# Nanobody mutations against a ubiquitin-like domain-containing protein

The target was a ubiquitin-like domain-containing protein from Eubacteriales.

Target sequence: MKKIIITIVKKSRDESEEIRCDIEVPTEVRTDTLTKDIVQTLEGYCKKPMKADGGTGLYLCRREKALEPEKTFAENEVRNGDIILITEN

Starting nanobody, numbered sequentially: QVQLQESGGGLVQAGGSLRLSCAASGSNFEKNTLGWYRQAPGKQRELLASINSRGITSYADSVKDRFTISRDNAKNTVYLQINSLKPEDTAVYYCNSGYFGGLGIRVSYWGQGTQVTVSS

Computed backbone of the complex, before any changes:
């Protein structure tokens, strides 16, 4: 399984708190599936609710665009060292 | 915010011992896998020891028998006892905290490191 290391960032709605960490993720899983597991993993790691009521997306800073949920990270051209923002509807 | 702070490094004579500590905050410590790494100038960072959430340990062959990793979940702290130190053990020692998710996902965080210097 091919994996990369990225920096994942999530800011609270009032921007008073930020989660920023390195995360190793597979590149050949659909982004919509992977997003759910990323959120669940971060909740377990930080012991904080990160609930997104179905509107959670990922934004690739280097390319200045949201990831397409039906594509894999590889198809979305995510690279080692990229910064990915967790976004909410 | 997750934070890791190493301490316990310093200057020690060959043959001596040190106990390194890494205090963690902001994470679900008891479910994490903790590890100690070191990096000497001009070398790659190497894994020395790890301890998972069930207390199972693993050691690099180069430090087996001299180093012991342990954890205290009540204090959110992981330790590395380093004995019979040699000049080649001189390095910055780093704590790493990791958490495994589904689909091969792993979240991790690094401390800032503590210097260990072993004089001959």
């Amino acid at each position: 399984m091919k994996k990369i290391i990225i920096t994942i960032v999530k800011k609270s709605r009032d921007e008073s708190e930020e989660i920023r960490c390195d995360i190793e993720v597979p590149t050949e899983v659909r982004t919509d599936t992977l997003t759910k597991d990323i959120v669940q993993t971060l909740e377990g790691y930080c012991k904080k609710p990160m609930k997104a009521d179905g509107g959670t997306g990922l934004y690739l800073c280097r390319r200045e665009k949201a990831l397409e949920p039906e594509k894999t990270f590889a198809e979305n051209e995510v690279r080692n060292g990229d910064i990915i923002l967790i976004t909410e509807n | 915010q997750v934070q890791l702070q190493e301490s316990g490094g310093g200057l020690v004579q060959a043959g001596g011992s040190l106990r390194l500590s890494c205090a963690a905050s902001g994470s679900n410590f008891e479910k994490n896998t903790l590890g100690w790494y070191r990096q000497a100038p001009g070398k790659q960072r190497e894994l020395l020891a790890s301890i998972n959430s069930r207390g199972i340990t693993s050691y690099a062959d180069s430090v087996k028998d001299r180093f012991t990793i342990s954890r205290d979940n009540a204090k959110n702290t992981v330790y590395l006892q380093i004995n019979s130190l040699k000049p080649e053990d001189t390095a910055v020692y780093y704590c790493n905290s990791g958490y495994f998710g589904g689909l091969g996902i792993r979240v991790s965080y690094w401390g800032q490191g503590t210097q260990v210097t072993v004089s001959s």

All structures and binding outcomes described here were computed rather than measured.

## Ser27→Asp and Gly102→Thr

In the nanobody, Ser27 of CDR1 rested against target Tyr45, while Gly102 of CDR3 grazed target Asp37 and Thr41. When Asp and Thr were introduced, predicted binding declined sharply. No reliable binding pose emerged, so neither mutation could be singled out, and the starting design remained the parent sequence.

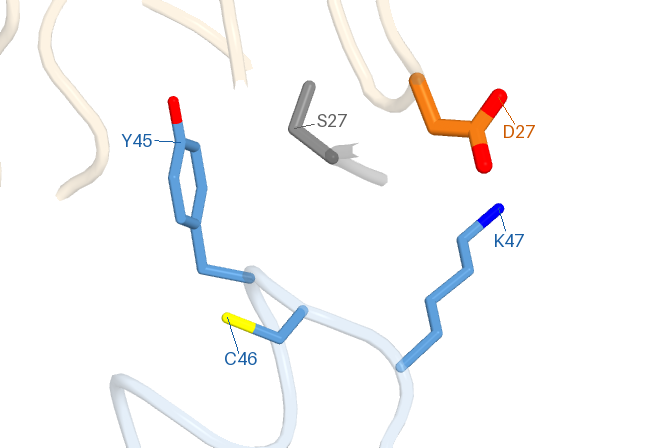
Ser27→Asp beside target Tyr45, Cys46 and Lys47, with the old side chain gray, the new one orange and target residues blue. Throughout, dashed lines are the polar contacts of just the one model drawn; only those that persist from model to model count as bonds in the text.

## Gly101→Ser, Gly102→Leu and Ser108→Tyr

Both CDR3 glycines lay lightly against target Thr41, and Ser108 shared a backbone hydrogen bond with target Asp22. The mutations yielded a much looser predicted partner, which could not be placed confidently. Lost flexibility or added bulk may have been responsible.

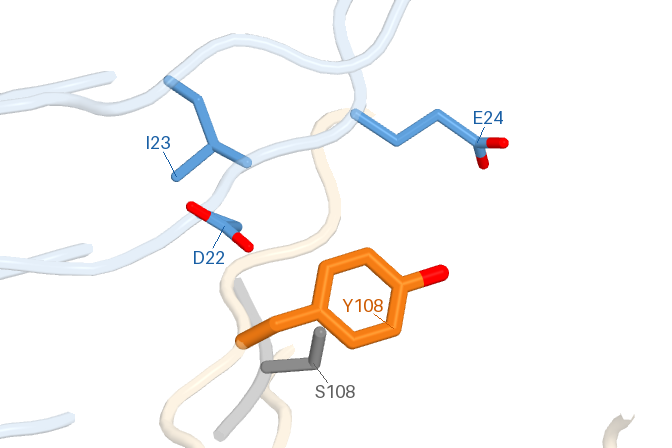
Ser108→Tyr with target Asp22, Ile23 and Glu24.

## Ser97→Asp and Gly102→Arg

Ser97 of CDR3 only brushed target Tyr45, as Gly102 did target Asp37 and Thr41. Predicted affinity improved, and this candidate became the parent sequence. Asp97 packed against Tyr45 and hydrogen-bonded to it, while Arg102 made only glancing contacts. A firmer hold on the tyrosine was a plausible cause, although the mutations were not separated.

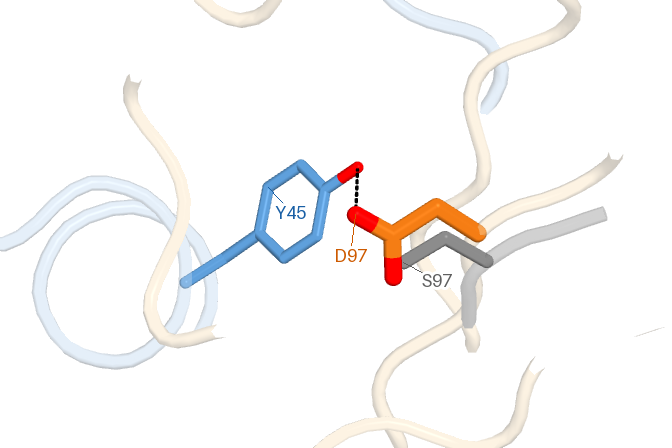
Ser97→Asp with target Tyr45.

## Ile105→Thr

Ile105 of CDR3 packed against target Ile23, Leu34, Asp37, Ile38 and Thr41. Threonine made predicted binding weaker. It hydrogen-bonded to Asp37 and Thr41 but left Leu34 and Ile38, and the backbone bond between binder Ser108 and target Asp22 disappeared. Polar contacts apparently could not repay the loss of hydrophobic packing.

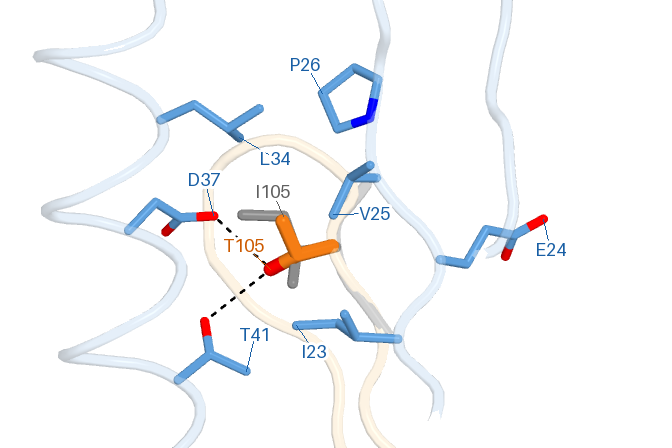
Ile105→Thr among target Ile23, Leu34, Asp37 and Thr41.

## Ser58→Asn, Val107→Leu and Ser108→Thr

Ser58 of CDR2 had no stable target contact. In CDR3, Val107 sat among target Cys21, Ile23, Thr41, Leu42 and Tyr45, and Ser108 paired with the target backbone at Asp22. Modelled binding rose, and all three mutations passed into the parent sequence.

Each position kept the same partners, while binder Tyr99 gained a hydrogen bond to the backbone of target Gly44. Leucine may have filled the hydrophobic pocket better, and threonine favors extended strands, but neither was tested alone.

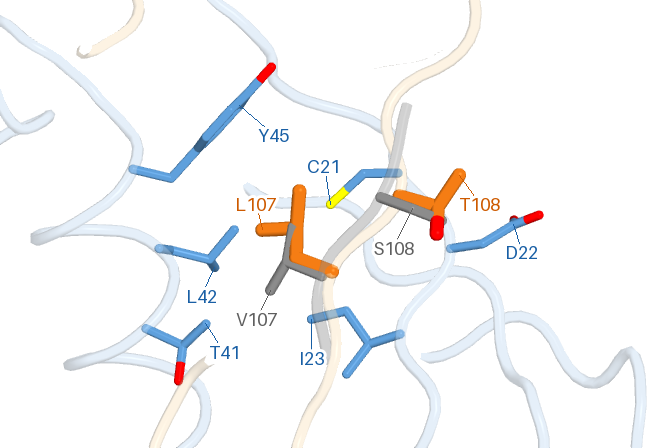
Val107→Leu and Ser108→Thr with target Cys21, Asp22, Ile23, Leu42 and Tyr45.

## Gly26→Asn, Asp97→Glu and Arg102→Leu

By this stage, Gly26 of CDR1 shared a backbone hydrogen bond with target Lys47, Asp97 bonded to target Tyr45, and Arg102 bonded to target Gln40. When the substitutions entered the parent sequence, predicted binding declined steeply. Glu97 preserved the tyrosine contacts, but Asn26 lost its hold and Leu102 exchanged its bond for packing on target Asp37. Either loss could have contributed.

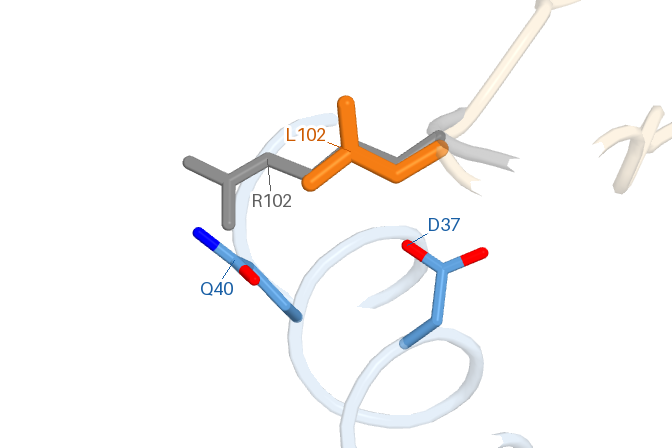
Arg102→Leu with target Asp37 and Gln40.

## Gly26→Lys and Arg102→Ala

These mutations again replaced the residues bonded to target Lys47 and Gln40. The target was predicted to find this candidate a far looser partner, and no dependable pose was obtained. Lysine might have been repelled by Lys47, and alanine has no side-chain hydrogen bond to offer, but both explanations remained conjecture.

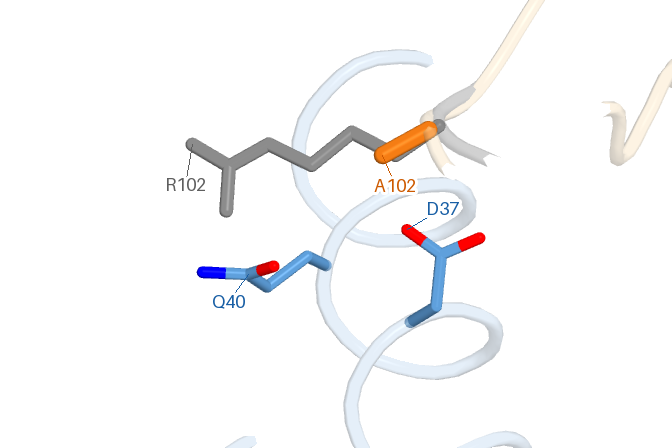
Arg102→Ala with target Asp37 and Gln40.

## Gly98→Gln

Gly98 of CDR3 made no lasting contact with the target. Computed affinity improved with glutamine, which joined the parent sequence. Gln98 also stayed clear of the target. Binder Asn28 gained packing on target Lys47, while binder Gly26 and Tyr99 lost hydrogen bonds. The contacts did not explain the gain, which might have reflected a stiffer loop.

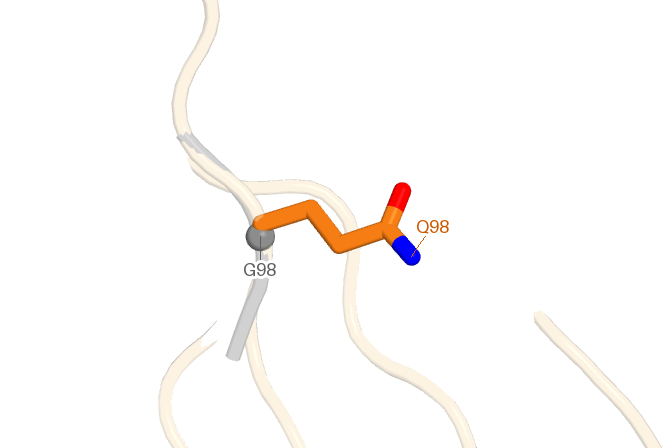
Gly98→Gln, with no target residue near enough to be drawn.

## Asp97→Ser and Ile105→Thr

Asp97 both bonded to and packed on target Tyr45, and Ile105 lay against target Leu34, Asp37, Ile38 and Thr41. The pair made predicted binding much weaker. Ser97 kept the bond without the packing, and Thr105 again abandoned Leu34 and Ile38, consistent with a need for a hydrophobic side chain at 105.

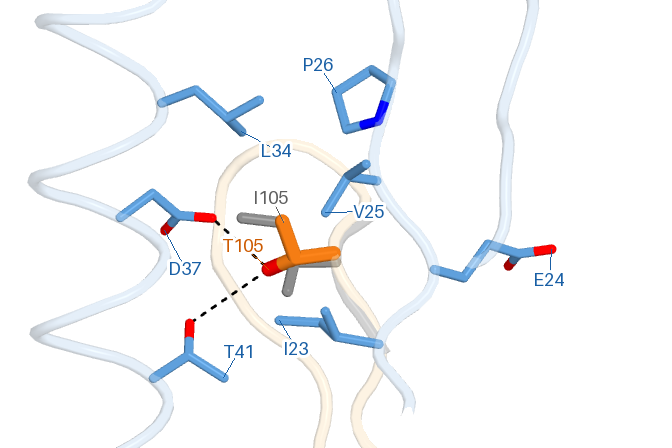
Ile105→Thr with target Ile23, Val25, Leu34 and Asp37.

## Asp97→Ser

Asp97, the partner of target Tyr45, was next mutated alone. Modelled binding dropped markedly. Serine retained the hydrogen bond but not the packing, and binder Gln1 lost its contacts with target Glu17 and Glu18. In this background, aspartate seemed to supply support that serine could not.

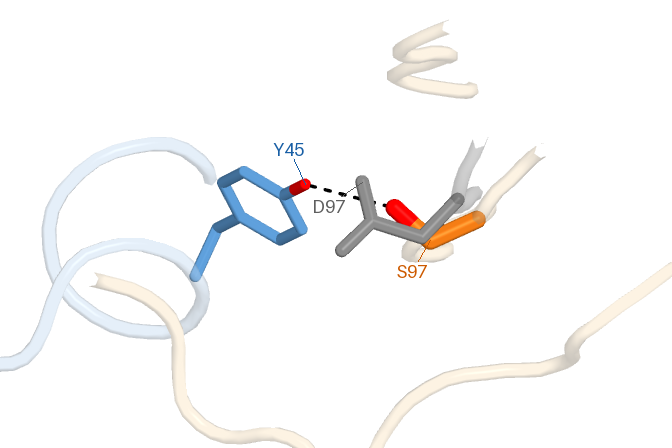
Asp97→Ser with target Tyr45.

## Leu107→Phe

Leu107 occupied the pocket formed by target Cys21, Ile23, Thr41, Leu42 and Tyr45. When phenylalanine was introduced, predicted binding declined greatly. The ring reached target Ile38 but lost Cys21 and Tyr45, and binder Asn28 lost its bonds to target Gly44 and Tyr45. The ring was probably too bulky to sit there without displacing CDR1.

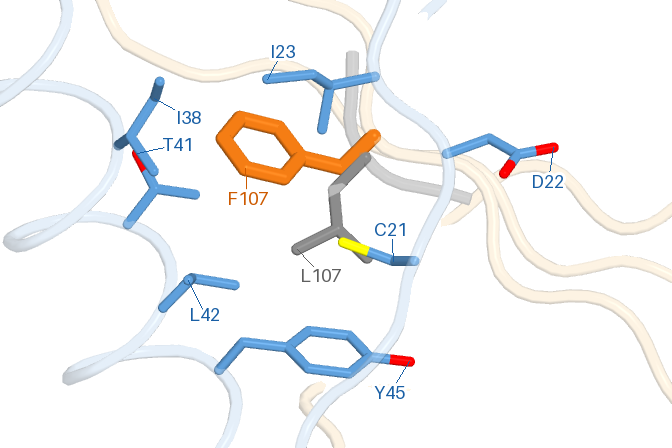
Leu107→Phe among target Cys21, Ile23, Ile38, Leu42 and Tyr45.

## Gly26→Ala, Tyr99→Trp and Leu103→Gly

Gly26 skimmed target Tyr45 and Cys46. In CDR3, Tyr99 covered target Thr41, Gly44 and Tyr45, and Leu103 leaned on target Asp37. This candidate was a far looser partner in the prediction. Ala26 packed on Tyr45, but Trp99 lost Thr41 and Gly103 hardly reached Asp37. Reduced coverage of the target helix was a possible cause.

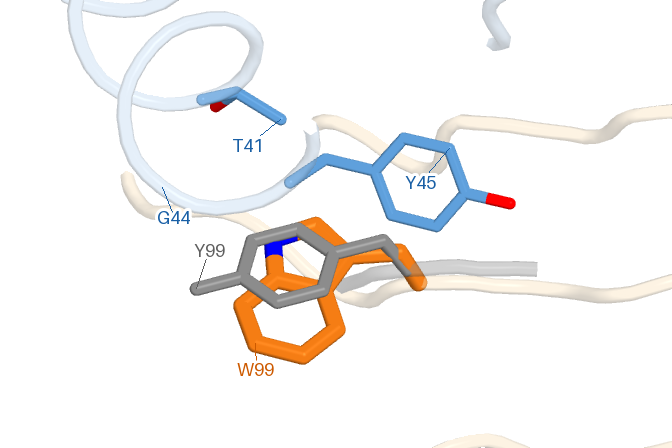
Tyr99→Trp with target Thr41, Gly44 and Tyr45.

## Ser27→Tyr, Leu103→Ile and Leu107→Ile

Ser27 packed on target Tyr45, Leu103 on target Asp37, and Leu107 in the hydrophobic pocket. Predicted affinity worsened substantially. Both isoleucines kept their predecessors' contacts, whereas Tyr27 only grazed the target and binder Asn28 lost its bond to target Gly44. This suggested a disturbance of CDR1, without clearing the isoleucines.

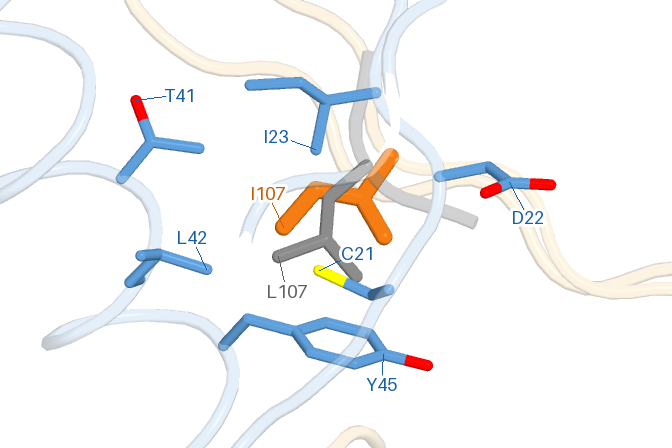
Leu107→Ile among target Cys21, Ile23, Thr41, Leu42 and Tyr45.

## Tyr99→Ile, Gly101→Glu and Thr108→Pro

Tyr99 lay across the target helix, Gly101 brushed target Thr41, and Thr108 paired with target Asp22. These mutations made computed binding far weaker, leaving no trustworthy pose. Proline lacks an amide hydrogen and may have broken the strand pairing, though losing the aromatic ring or adding a charge could also have mattered.

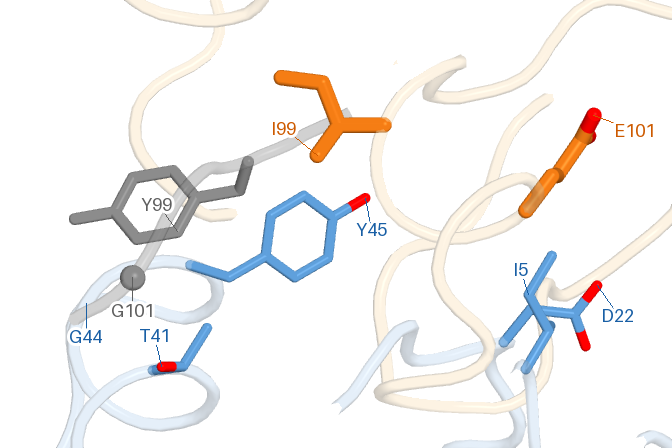
Tyr99→Ile and Gly101→Glu, laid onto the earlier design's pose, with target Thr41, Gly44 and Tyr45.

## Asn32→Thr, Asp97→Ser and Phe100→Trp

Asn32 of CDR1 and Asp97 both touched target Tyr45, while Phe100 of CDR3 had no persistent target contact. Modelled binding rose, and the candidate became the parent sequence.

Thr32 still packed on Tyr45, Ser97 kept only the hydrogen bond, and Trp100 made no steady contact. Because Asp97→Ser alone had been strongly unfavorable, one or both companion mutations presumably compensated, although the contacts did not show how.

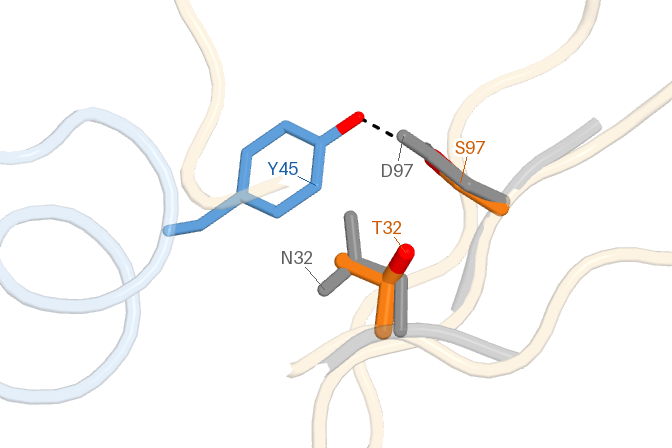
Asp97→Ser and Asn32→Thr with target Tyr45.

## Asn28→Trp

Asn28 of CDR1 hydrogen-bonded to the backbone of target Gly44 and Tyr45 and packed on target Tyr45 and Lys47. When tryptophan replaced it, predicted binding declined severely. Only packing on Tyr45 survived, and binder Ser27 lost its own contact there. A small polar residue seemed better suited to the exposed backbone at this helix end.

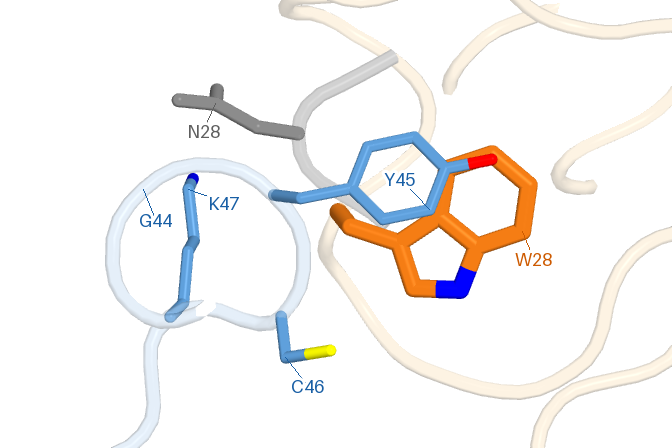
Asn28→Trp with target Gly44, Tyr45, Cys46 and Lys47.

## Arg102→Ser

Arg102 now only skirted target Asp37, Gln40 and Thr41. With serine, the nanobody was an essentially unchanged partner in the prediction, and the parent sequence was retained. Ser102 hydrogen-bonded to Asp37, suggesting that a positive charge was dispensable here.

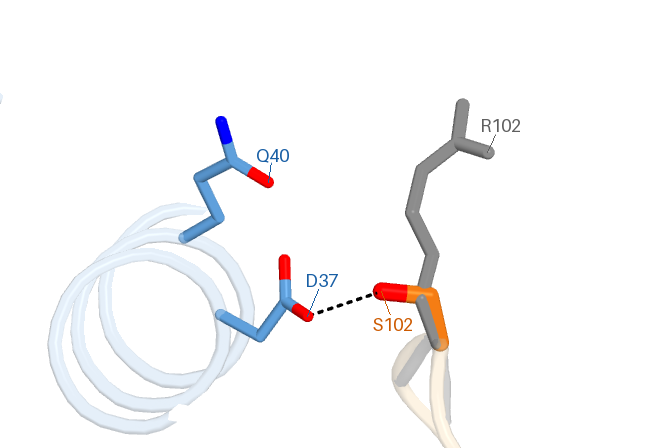
Arg102→Ser with target Asp37 and Gln40.

## The final design

The best design carried Asn32→Thr, Ser58→Asn, Gly98→Gln, Phe100→Trp, Gly102→Arg, Val107→Leu and Ser108→Thr, with position 97 back at serine. Its interface was modelled confidently, and its predicted binding far exceeded that of the starting nanobody.

Final sequence: QVQLQESGGGLVQAGGSLRLSCAASGSNFEKTTLGWYRQAPGKQRELLASINSRGITNYADSVKDRFTISRDNAKNTVYLQINSLKPEDTAVYYCNSQYWGRLGIRLTYWGQGTQVTVSS

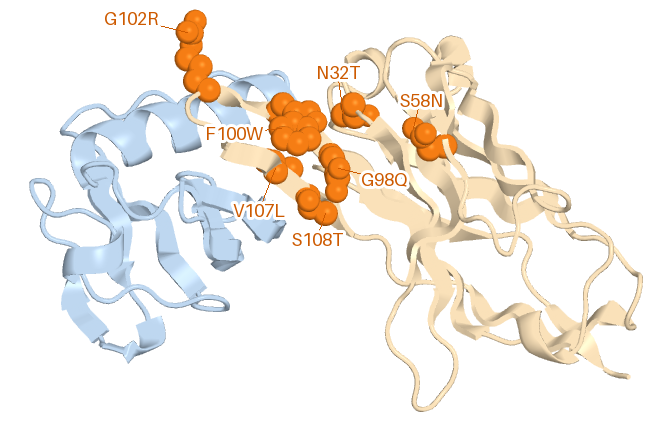
The final complex, with the target pale blue, the binder pale orange and side chains differing from the start as orange spheres.

## What the target wants from a binder

The predictions favored a CDR3 that paired with the target strand, through backbone bonds from binder Arg106 to target Glu24 and from binder Thr108 to target Asp22. Between that strand and the adjacent helix, they favored aliphatic side chains: Ile105 against target Leu34 and Ile38, and Leu107 against target Cys21, Ile23 and Leu42.

Target Tyr45 was the other focus, surrounded by binder residues including Ser27, Thr32, Ser97 and Tyr99, with the small, polar Asn28 bonding to the backbone at the helix end. The preference at 97 depended on the surrounding sequence. Position 102 accepted either arginine or serine, and glutamine was favored over glycine at 98 despite making no steady contact.

The predictions argued most clearly against polar threonine at 105 and bulky aromatics at 107 or 28. Replacing Gly26, Ser27, Tyr99, Gly101 or Leu103, or placing proline at 108, was also disfavored, though only in combination with other mutations.